# Nanobody substitutions against a MarR family regulator

The target was a DNA-binding transcriptional regulator of the MarR family. The nanobody's site lay mainly on a helical stretch near the target's C-terminus, where aliphatic side chains sit among polar and basic ones.

Target sequence: MSTVGDIADTTGTAQDPGSAPAPARTPAPARGHGMLLDDQLCFALYAASRAVTARYRPLLDELGLTYPQYLVMLVLWEQDSISVRDLGAALQLESSTLSPLLKRLEAGGLLRRERRTDDERSVAIRLTEAGARLQERARAVPVNIGEAMGLTPEQHTLTKQLLRLLTVNVGRE

Starting nanobody (VHH): QVQLQESGGGLVQAGGSLRLSCAASGSISDDDIMTWYRQAPGKQREWVATMFVANYKLYASSVEGRFTLSRDNAKNTVYLQMNSLKPEDTAVYYCNLLRGYTQYWGQGTQVTVSS

Co-folded model of the target and the binder:
Amino acid sequence: MSTVGDIADTTGTAQDPGSAPAPARTPAPARGHGMLLDDQLCFALYAASRAVTARYRPLLDELGLTYPQYLVMLVLWEQDSISVRDLGAALQLESSTLSPLLKRLEAGGLLRRERRTDDERSVAIRLTEAGARLQERARAVPVNIGEAMGLTPEQHTLTKQLLRLLTVNVGRE
Amino acid sequence: QVQLQESGGGLVQAGGSLRLSCAASGSISDDDIMTWYRQAPGKQREWVATMFVANYKLYASSVEGRFTLSRDNAKNTVYLQMNSLKPEDTAVYYCNLLRGYTQYWGQGTQVTVSS
């Protein structure tokens, strides 16, 4: 089974709270299979995620970053000096996943972990000068990815809205 | 932090109309998702209608053609016009705003449709 337990919209009903089906139409007759790969929303999500991540790879290789490392840098470029906890919250990552990313970025000279002198239980993540300068070289990345997606501004916003809604719905219950 | 206040509910005869309002305490952006849900006594909350970016709106099949979403950005308010009401539309109606990954809920407004 290619679905991870998300079959809500493949049953042809629009009554599920938090689901946002396509514009309503007279429903097609129910399929006799329900198990076709082409009907699985979860496979579409998996395939899209892999395709976008693969498209990032040559761009991020130029920067010496993996995709998760790039996401960490995006947060730091927006807000330099952030706790490990707040960084994990922003990325929706557990500390066990985040810690190896931070260690590798620190070893690469792009950030450092600093224990605050007025609160030794608090660890801040800060950009190095090299990490801050890398932002300029990274500016082309979101432009290139956006062009590759080929979505109009309205489609881009709608896609983001649908993905956020899905994320909240499956994560909250 | 957004506060939502629903209004416009009440008692109405079958076939009648009501307009629900959901007023937000601040500006509603194009990235926000505004959704109406309803919950009848003893039943699970069900989706009614969602307003996405710009003019994209979706409705549950049970209400399509009878209910219409609209918004007034100057008043930070989303409306649900409910026409041709049926007794099965009786429920508490809740407004929801999804901003980023955070949901905000109103208190709900009662709609009662008598036969």
């Amino acid at each position: 089974m290619s679905t991870v337990g998300d079959i809500a919209d493949t049953t042809g009903t629009a009554q599920d709270p938090g689901s946002a089906p396509a514009p309503a139409r007279t429903p097609a007759p129910a399929r006799g299979h329900g198990m076709l790969l082409d009907d699985q929303l979860c496979f579409a999500l998996y395939a899209a995620s892999r395709a976008v991540t693969a498209r990032y790879r040559p761009l991020l290789d130029e920067l010496g970053l993996t995709y998760p490392q790039y996401l960490v840098m995006l947060v730091l470029w927006e807000q330099d000096s952030i706790s490990v906890r707040d960084l994990g919250a922003a990325l929706q990552l557990e500390s066990s996943t985040l810690s190896p990313l931070l260690k590798r970025l620190e070893a690469g000279g792009l950030l450092r972990r600093e224990r605050r002198t007025d609160d030794e239980r608090s660890v801040a993540i800060r950009l190095t000068e090299a990490g801050a300068r890398l932002q300029e070289r990274a500016r082309a990345v979101p432009v290139n990815i956006g062009e590759a997606m080929g979505l109009t501004p309205e489609q881009h916003t709608l896609t983001k809205q649908l993905l956020r809604l899905l994320t909240v719905n499956v994560g909250r219950e | 932090q957004v506060q939502l206040q629903e209004s416009g509910g009440g008692l109405v005869q079958a076939g009648g109309s009501l307009r629900l309002s959901c007023a937000a305490s601040g500006s509603i952006s194009d990235d926000d998702i505004m959704t109406w849900y309803r919950q009848a006594p003893g039943k699970q909350r069900e989706w009614v209608a969602t307003m996405f970016v710009a003019n994209y709106k979706l409705y549950a099949s049970s209400v399509e053609g009878r209910f219409t979403l609209s918004r007034d950005n100057a008043k930070n308010t989303v409306y649900l016009q409910m026409n041709s009401l049926k007794p099965e539309d009786t429920a508490v109606y809740y407004c929801n705003l999804l901003r980023g990954y955070t949901q905000y809920w109103g208190q709900g407004t009662q709609v009662t449709v008598s036969s």

All structures and binding effects described here were predicted by computation, and none was measured. Numbering is sequential along each chain, not an antibody scheme. Each variant was built from and compared with the current lead, initially the starting nanobody.

## p.Tyr101Arg

The CDR3 substitution p.Tyr101Arg was predicted to be very harmful. The tyrosine had rested against target Arg164, Thr167 and Val168, whereas the variant could not be placed reliably. Losing the ring and bringing a positive charge near Arg164 were both plausible causes.

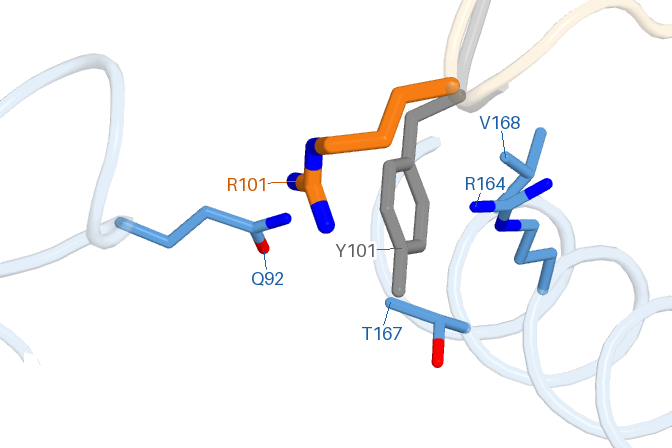
Binder p.Tyr101Arg on the earlier pose, with the old side chain gray, the new one orange, and target Gln92, Arg164, Thr167 and Val168 blue. Dashes in these pictures mark polar contacts in a single prediction; the text counts only contacts that most of the models share.

## p.Phe52Gln

With p.Phe52Gln in CDR2, computed binding went down sharply. Phenylalanine had covered target Leu158, Gln161 and Leu162, and no trustworthy pose emerged without it. A flexible, polar amide was probably a poor partner for those leucines.

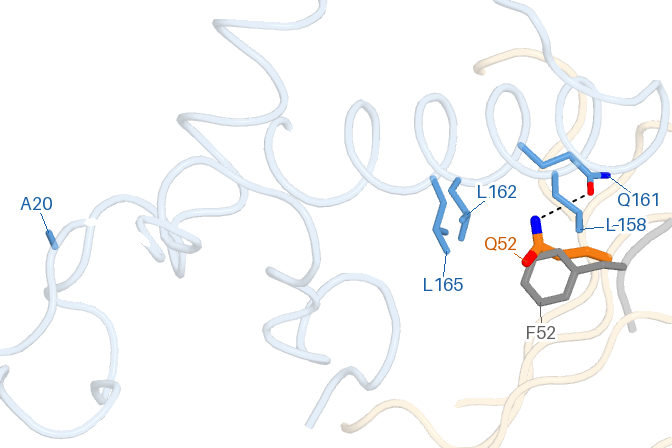
Binder p.Phe52Gln beside target Leu158, Gln161, Leu162 and Leu165.

## p.Phe52Tyr + p.Leu58Tyr + p.Gly100Ser

The combination p.Phe52Tyr + p.Leu58Tyr + p.Gly100Ser was predicted to be deleterious. Beforehand, binder Phe52 lay on the target's leucine patch, Leu58 met target Ala20, and Gly100 in CDR3 grazed target Arg164. The variant's placement was uncertain, and no single substitution could be blamed.

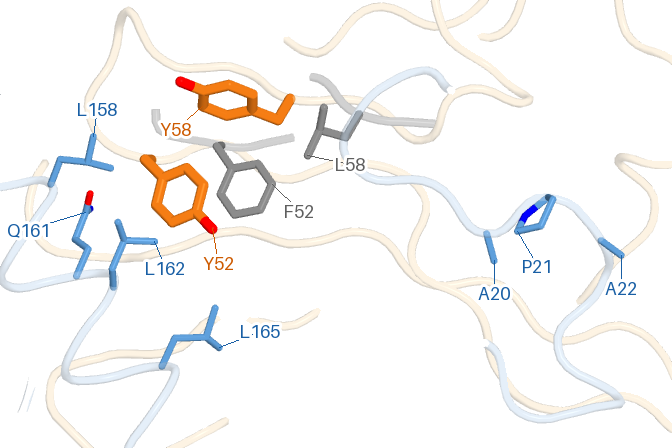
Binder p.Phe52Tyr + p.Leu58Tyr with target Ala20, Pro21, Leu158, Gln161 and Leu162.

## p.Leu58Phe

In CDR2, p.Leu58Phe was predicted to be neutral. Leucine had touched target Ala20, while phenylalanine found no lasting partner in a shifted pose, suggesting that this contact mattered little. The starting nanobody remained the current lead.

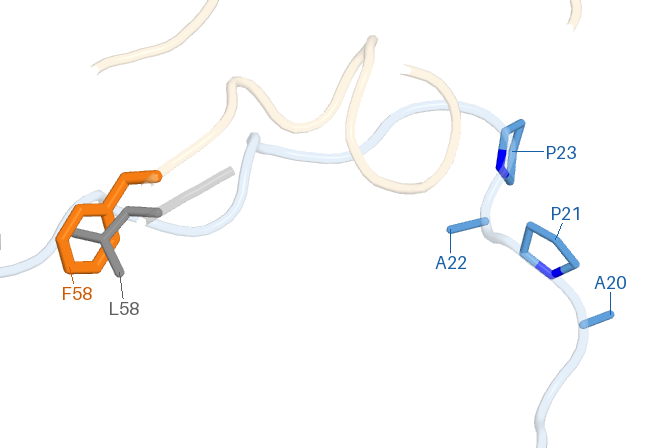
Binder p.Leu58Phe near target Ala20, Pro21, Ala22 and Pro23.

## p.Gln103Glu

Predicted binding was stronger with p.Gln103Glu in CDR3. Like glutamine, glutamate leaned on target Val168, but it also formed a salt bridge with Arg172, in the loop beyond the target helix. The two side chains are nearly the same shape, so the added charge was the likely benefit. The pose also moved, bringing binder Val53 against target Gln161. This variant became the current lead.

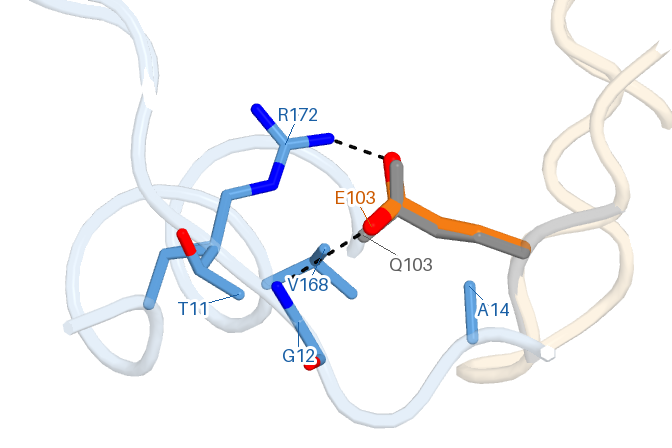
Binder p.Gln103Glu with target Val168 and Arg172, the old binder overlaid on the new pose.

## p.Val53Ser

The CDR2 substitution p.Val53Ser was predicted to be harmless but no improvement. Valine had contacted target Thr157, Leu158 and Gln161, with a backbone hydrogen bond to Gln161, and serine held none of these steadily. As the binder moved, its Phe52 gained a backbone hydrogen bond to Gln161 and its Tyr101 reached target Gln92, perhaps compensating. The current lead kept valine.

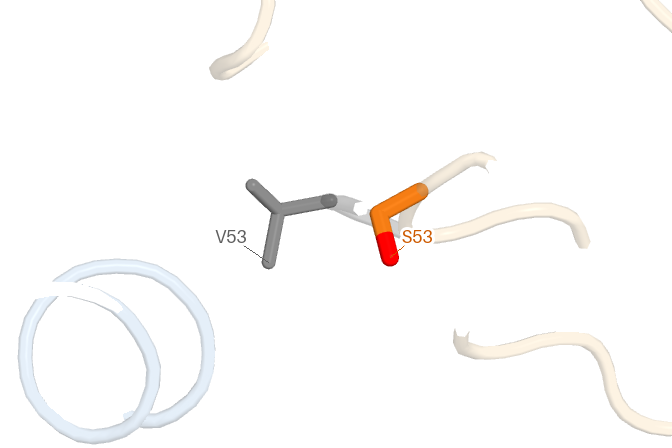
Binder p.Val53Ser in the new pose, with no target residue near enough to draw.

## p.Phe52Tyr

On its own, p.Phe52Tyr had a negative predicted effect. In the current lead, the phenylalanine contacted target Leu158, Gln161, Leu162 and Leu165. Tyrosine lost Leu165, and in the altered pose binder Val53 stopped packing against target Gln161. The extra hydroxyl may have kept the ring from settling among the leucines.

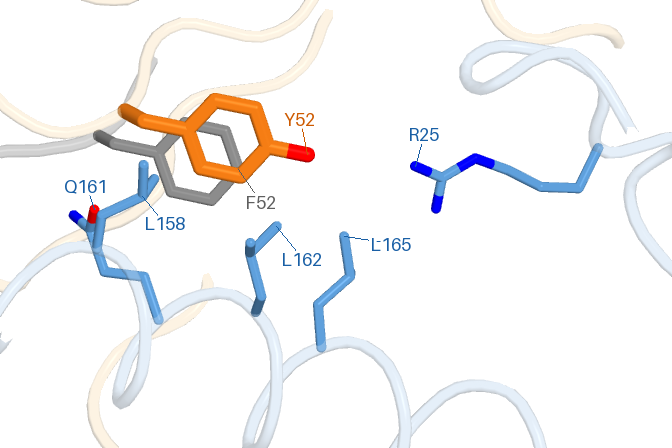
Binder p.Phe52Tyr with target Leu158, Gln161, Leu162 and Leu165.

## p.Asp31Glu + p.Val53Ser + p.Ala54Glu

Computed binding went up with p.Asp31Glu + p.Val53Ser + p.Ala54Glu. Asp31 in CDR1 had formed a salt bridge with target Lys160 at the start, but in the current lead it made only a backbone hydrogen bond to target Gln161. Glutamate kept that bond and paired with both Lys160 and Arg164 of the target.

In the shifted pose, CDR2 position 53 gave up its contacts with target Thr157, Leu158 and Gln161, and position 54 left target Glu154. Binder Phe52 gained a backbone hydrogen bond to Gln161. The longer reach of Glu31 was an attractive explanation, since p.Val53Ser alone had been neutral, but no variant isolated it. All three substitutions were carried forward.

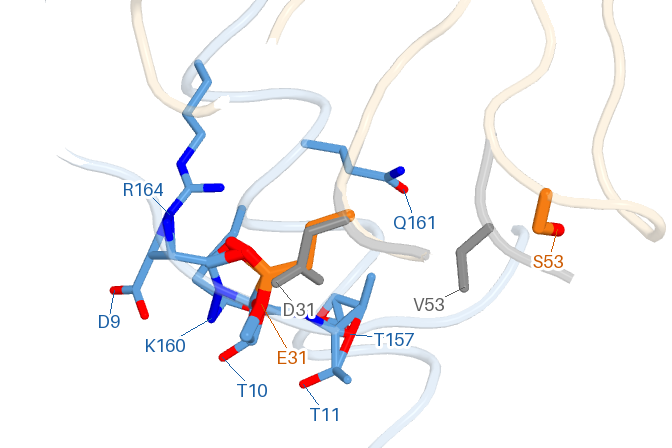
Binder p.Asp31Glu + p.Val53Ser in the new pose, with target Thr157, Lys160, Gln161 and Arg164.

## p.Glu103Gln

The reversion p.Glu103Gln made predicted binding weaker. Glutamine still touched target Val168, but the pose moved and the salt bridge to target Arg172 disappeared. This supported the inference that charge mattered here, and glutamate stayed.

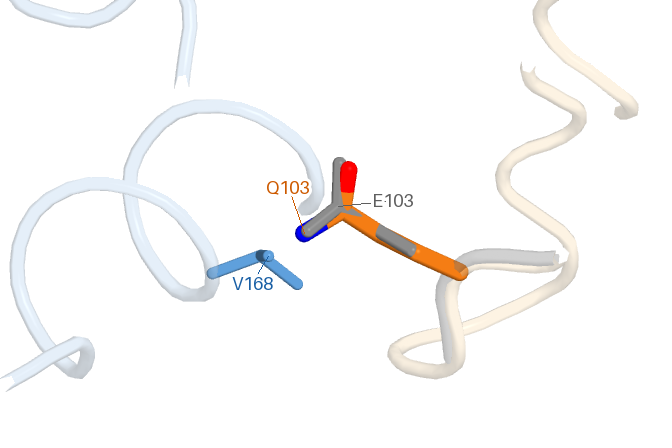
Binder p.Glu103Gln in the new pose, beside target Val168.

## p.Tyr56His

Computed binding was about level after p.Tyr56His in CDR2. Histidine preserved tyrosine's contact with target Leu158 and added target Glu154 as the pose adjusted. Either ring apparently served at this edge of the leucine patch, and tyrosine was retained.

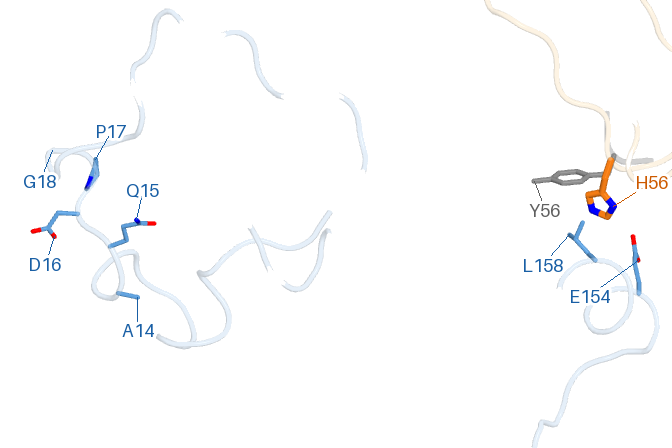
Binder p.Tyr56His with target Glu154, Leu158 and the Ala14 to Gly18 stretch.

## p.Leu58Met

The predicted effect of p.Leu58Met was neutral. Binder Leu58 no longer had a consistent target partner in the current lead, and methionine found none despite a change in pose. This exchange of nonpolar side chains was not kept.

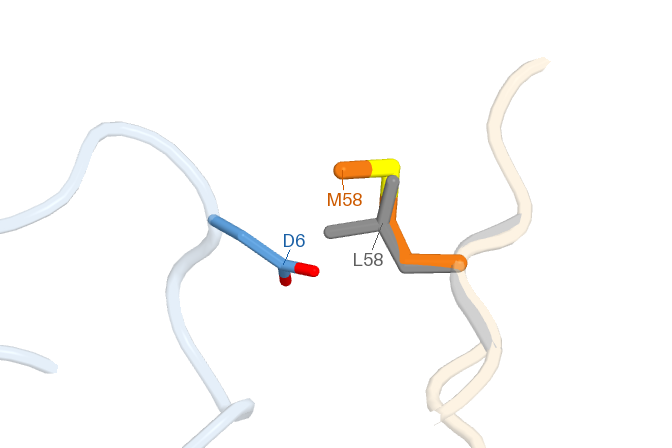
Binder p.Leu58Met in the new pose, with target Asp6.

## p.Leu58His

With p.Leu58His, predicted binding stayed much the same. The more polar histidine, like leucine, made no stable contact with the target. The repositioned binder brought its Tyr101 against target Gln92 without evident benefit, and the current lead stood.

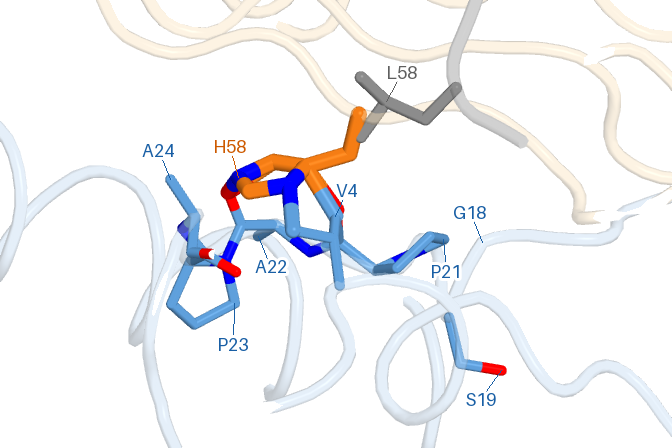
Binder p.Leu58His with target Val4, Gly18, Ser19 and Pro21 to Ala24.

## p.Phe52His + p.Tyr56Asp + p.Gly100Ala

Together, p.Phe52His + p.Tyr56Asp + p.Gly100Ala were predicted to be strongly deleterious. Binder Phe52 had covered the leucine patch, Tyr56 had met target Leu158, and Gly100 had only brushed target Arg164. The variant yielded no dependable pose. Making both aromatic positions more polar probably undermined hydrophobic packing, although the three effects could not be separated.

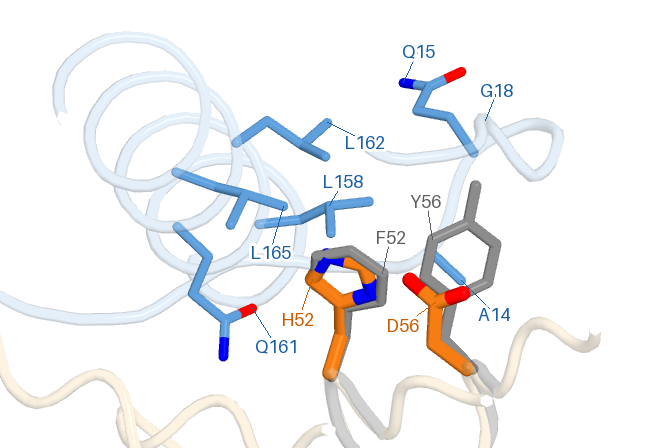
Binder p.Phe52His + p.Tyr56Asp on the earlier pose, with target Leu158, Gln161, Leu162 and Leu165.

## p.Phe52Gln in the newer background

Repeated in the current lead, p.Phe52Gln made predicted binding much weaker. In a shifted pose, glutamine retained packing with target Leu158 and Gln161 and the backbone hydrogen bond, and it added another hydrogen bond to Gln161. However, it lost target Leu162 and Leu165. The polar gain apparently could not repay the lost nonpolar burial.

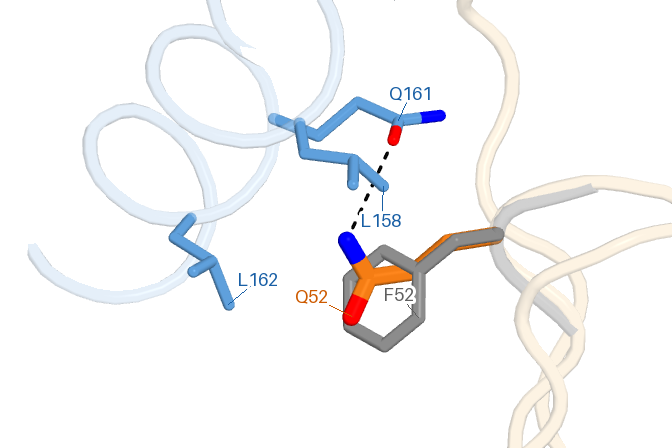
Binder p.Phe52Gln in the new pose, with target Leu158, Gln161 and Leu162.

## p.Asp30Gln

In CDR1, p.Asp30Gln was predicted to be neutral. Although the pose moved, both residues made a backbone hydrogen bond to target Gln161. Such a bond need not depend on the side chain, which probably explained the tolerance. Aspartate remained.

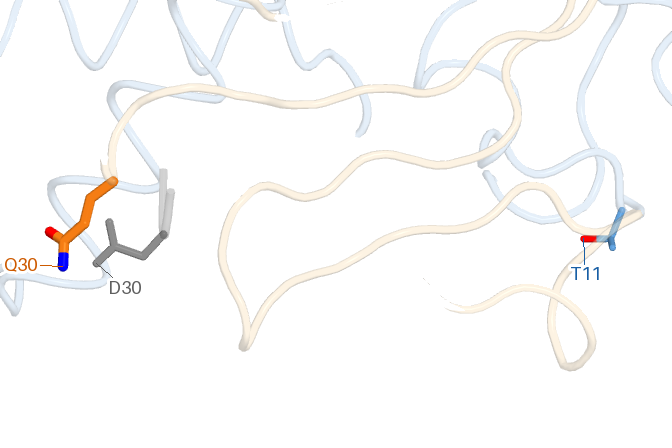
Binder p.Asp30Gln near target Thr11.

## p.Phe52Trp

The predicted effect of p.Phe52Trp was strongly negative. Tryptophan kept all of phenylalanine's target partners (Leu158, Gln161, Leu162 and Leu165) and the backbone hydrogen bond, so local contacts did not explain the drop. Elsewhere, binder Leu98 in CDR3 lost target Val168 as the pose changed. The larger ring may have nudged that loop out of position.

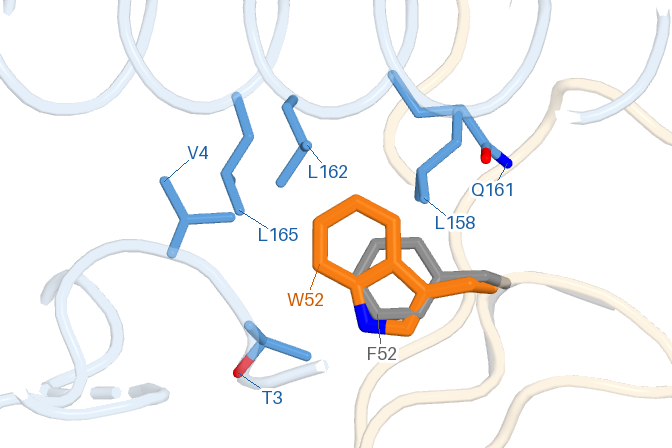
Binder p.Phe52Trp in the new pose, with target Leu158, Gln161, Leu162 and Leu165.

## p.Leu58Ser

The substitution p.Leu58Ser was predicted to be beneficial. Neither leucine nor serine engaged the target consistently, so the contacts offered no explanation. The pose shifted, and an indirect effect of a smaller side chain on CDR2 was possible. Serine was carried forward.

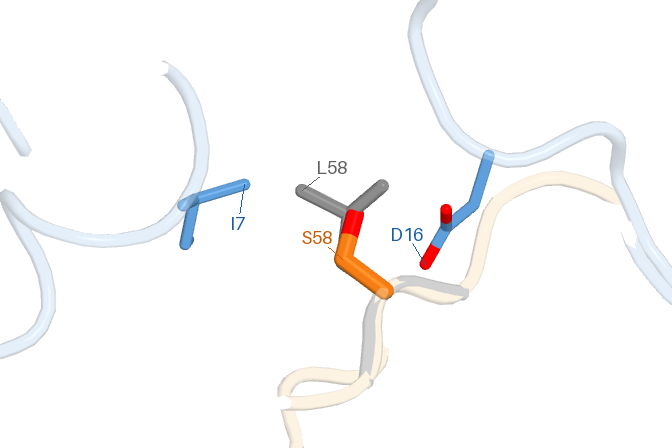
Binder p.Leu58Ser in the new pose, with target Ile7 and Asp16.

## p.Asp31Glu + p.Val53Ser + p.Ala54Glu + p.Leu58Ser + p.Gln103Glu

The best design overall combined these five substitutions. Its predicted binding was much stronger than the starting nanobody's, and its interface was modelled with moderate confidence.

Final nanobody: QVQLQESGGGLVQAGGSLRLSCAASGSISDEDIMTWYRQAPGKQREWVATMFSENYKSYASSVEGRFTLSRDNAKNTVYLQMNSLKPEDTAVYYCNLLRGYTEYWGQGTQVTVSS

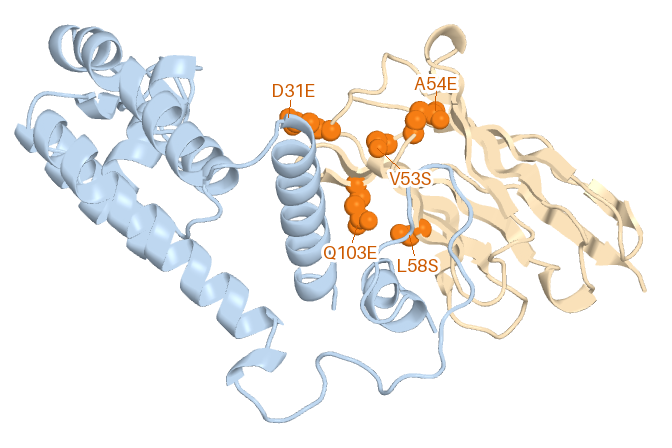
The final complex, with the target pale blue, the binder pale orange, and side chains that differ from the start as orange spheres.

## What this target wants from a binder

The predictions favored a hydrophobic center flanked by acidic residues. Binder Phe52 suited target Leu158, Leu162 and Leu165 better than any replacement tried. Around it, binder Tyr56 (or histidine) covered target Leu158, binder Leu98 met target Leu165 and Val168, and binder Tyr101 lay along target Arg164 and Thr167. Target Gln161 was held by backbone hydrogen bonds from binder positions 30 to 32 and 52, and by packing from Ile33.

On the flanks, the predictions favored binder Glu103 opposite target Arg172, a preference seen in both directions. Binder Glu31 opposite target Lys160 and Arg164 fitted the same pattern, though it was tested only in combination. Binder positions 30 and 53 tolerated the changes tried, and serine was preferred at 58 for unclear reasons.

The predictions argued against a more polar or bulkier side chain at binder position 52, arginine at 101, and removing the negative charge at 103.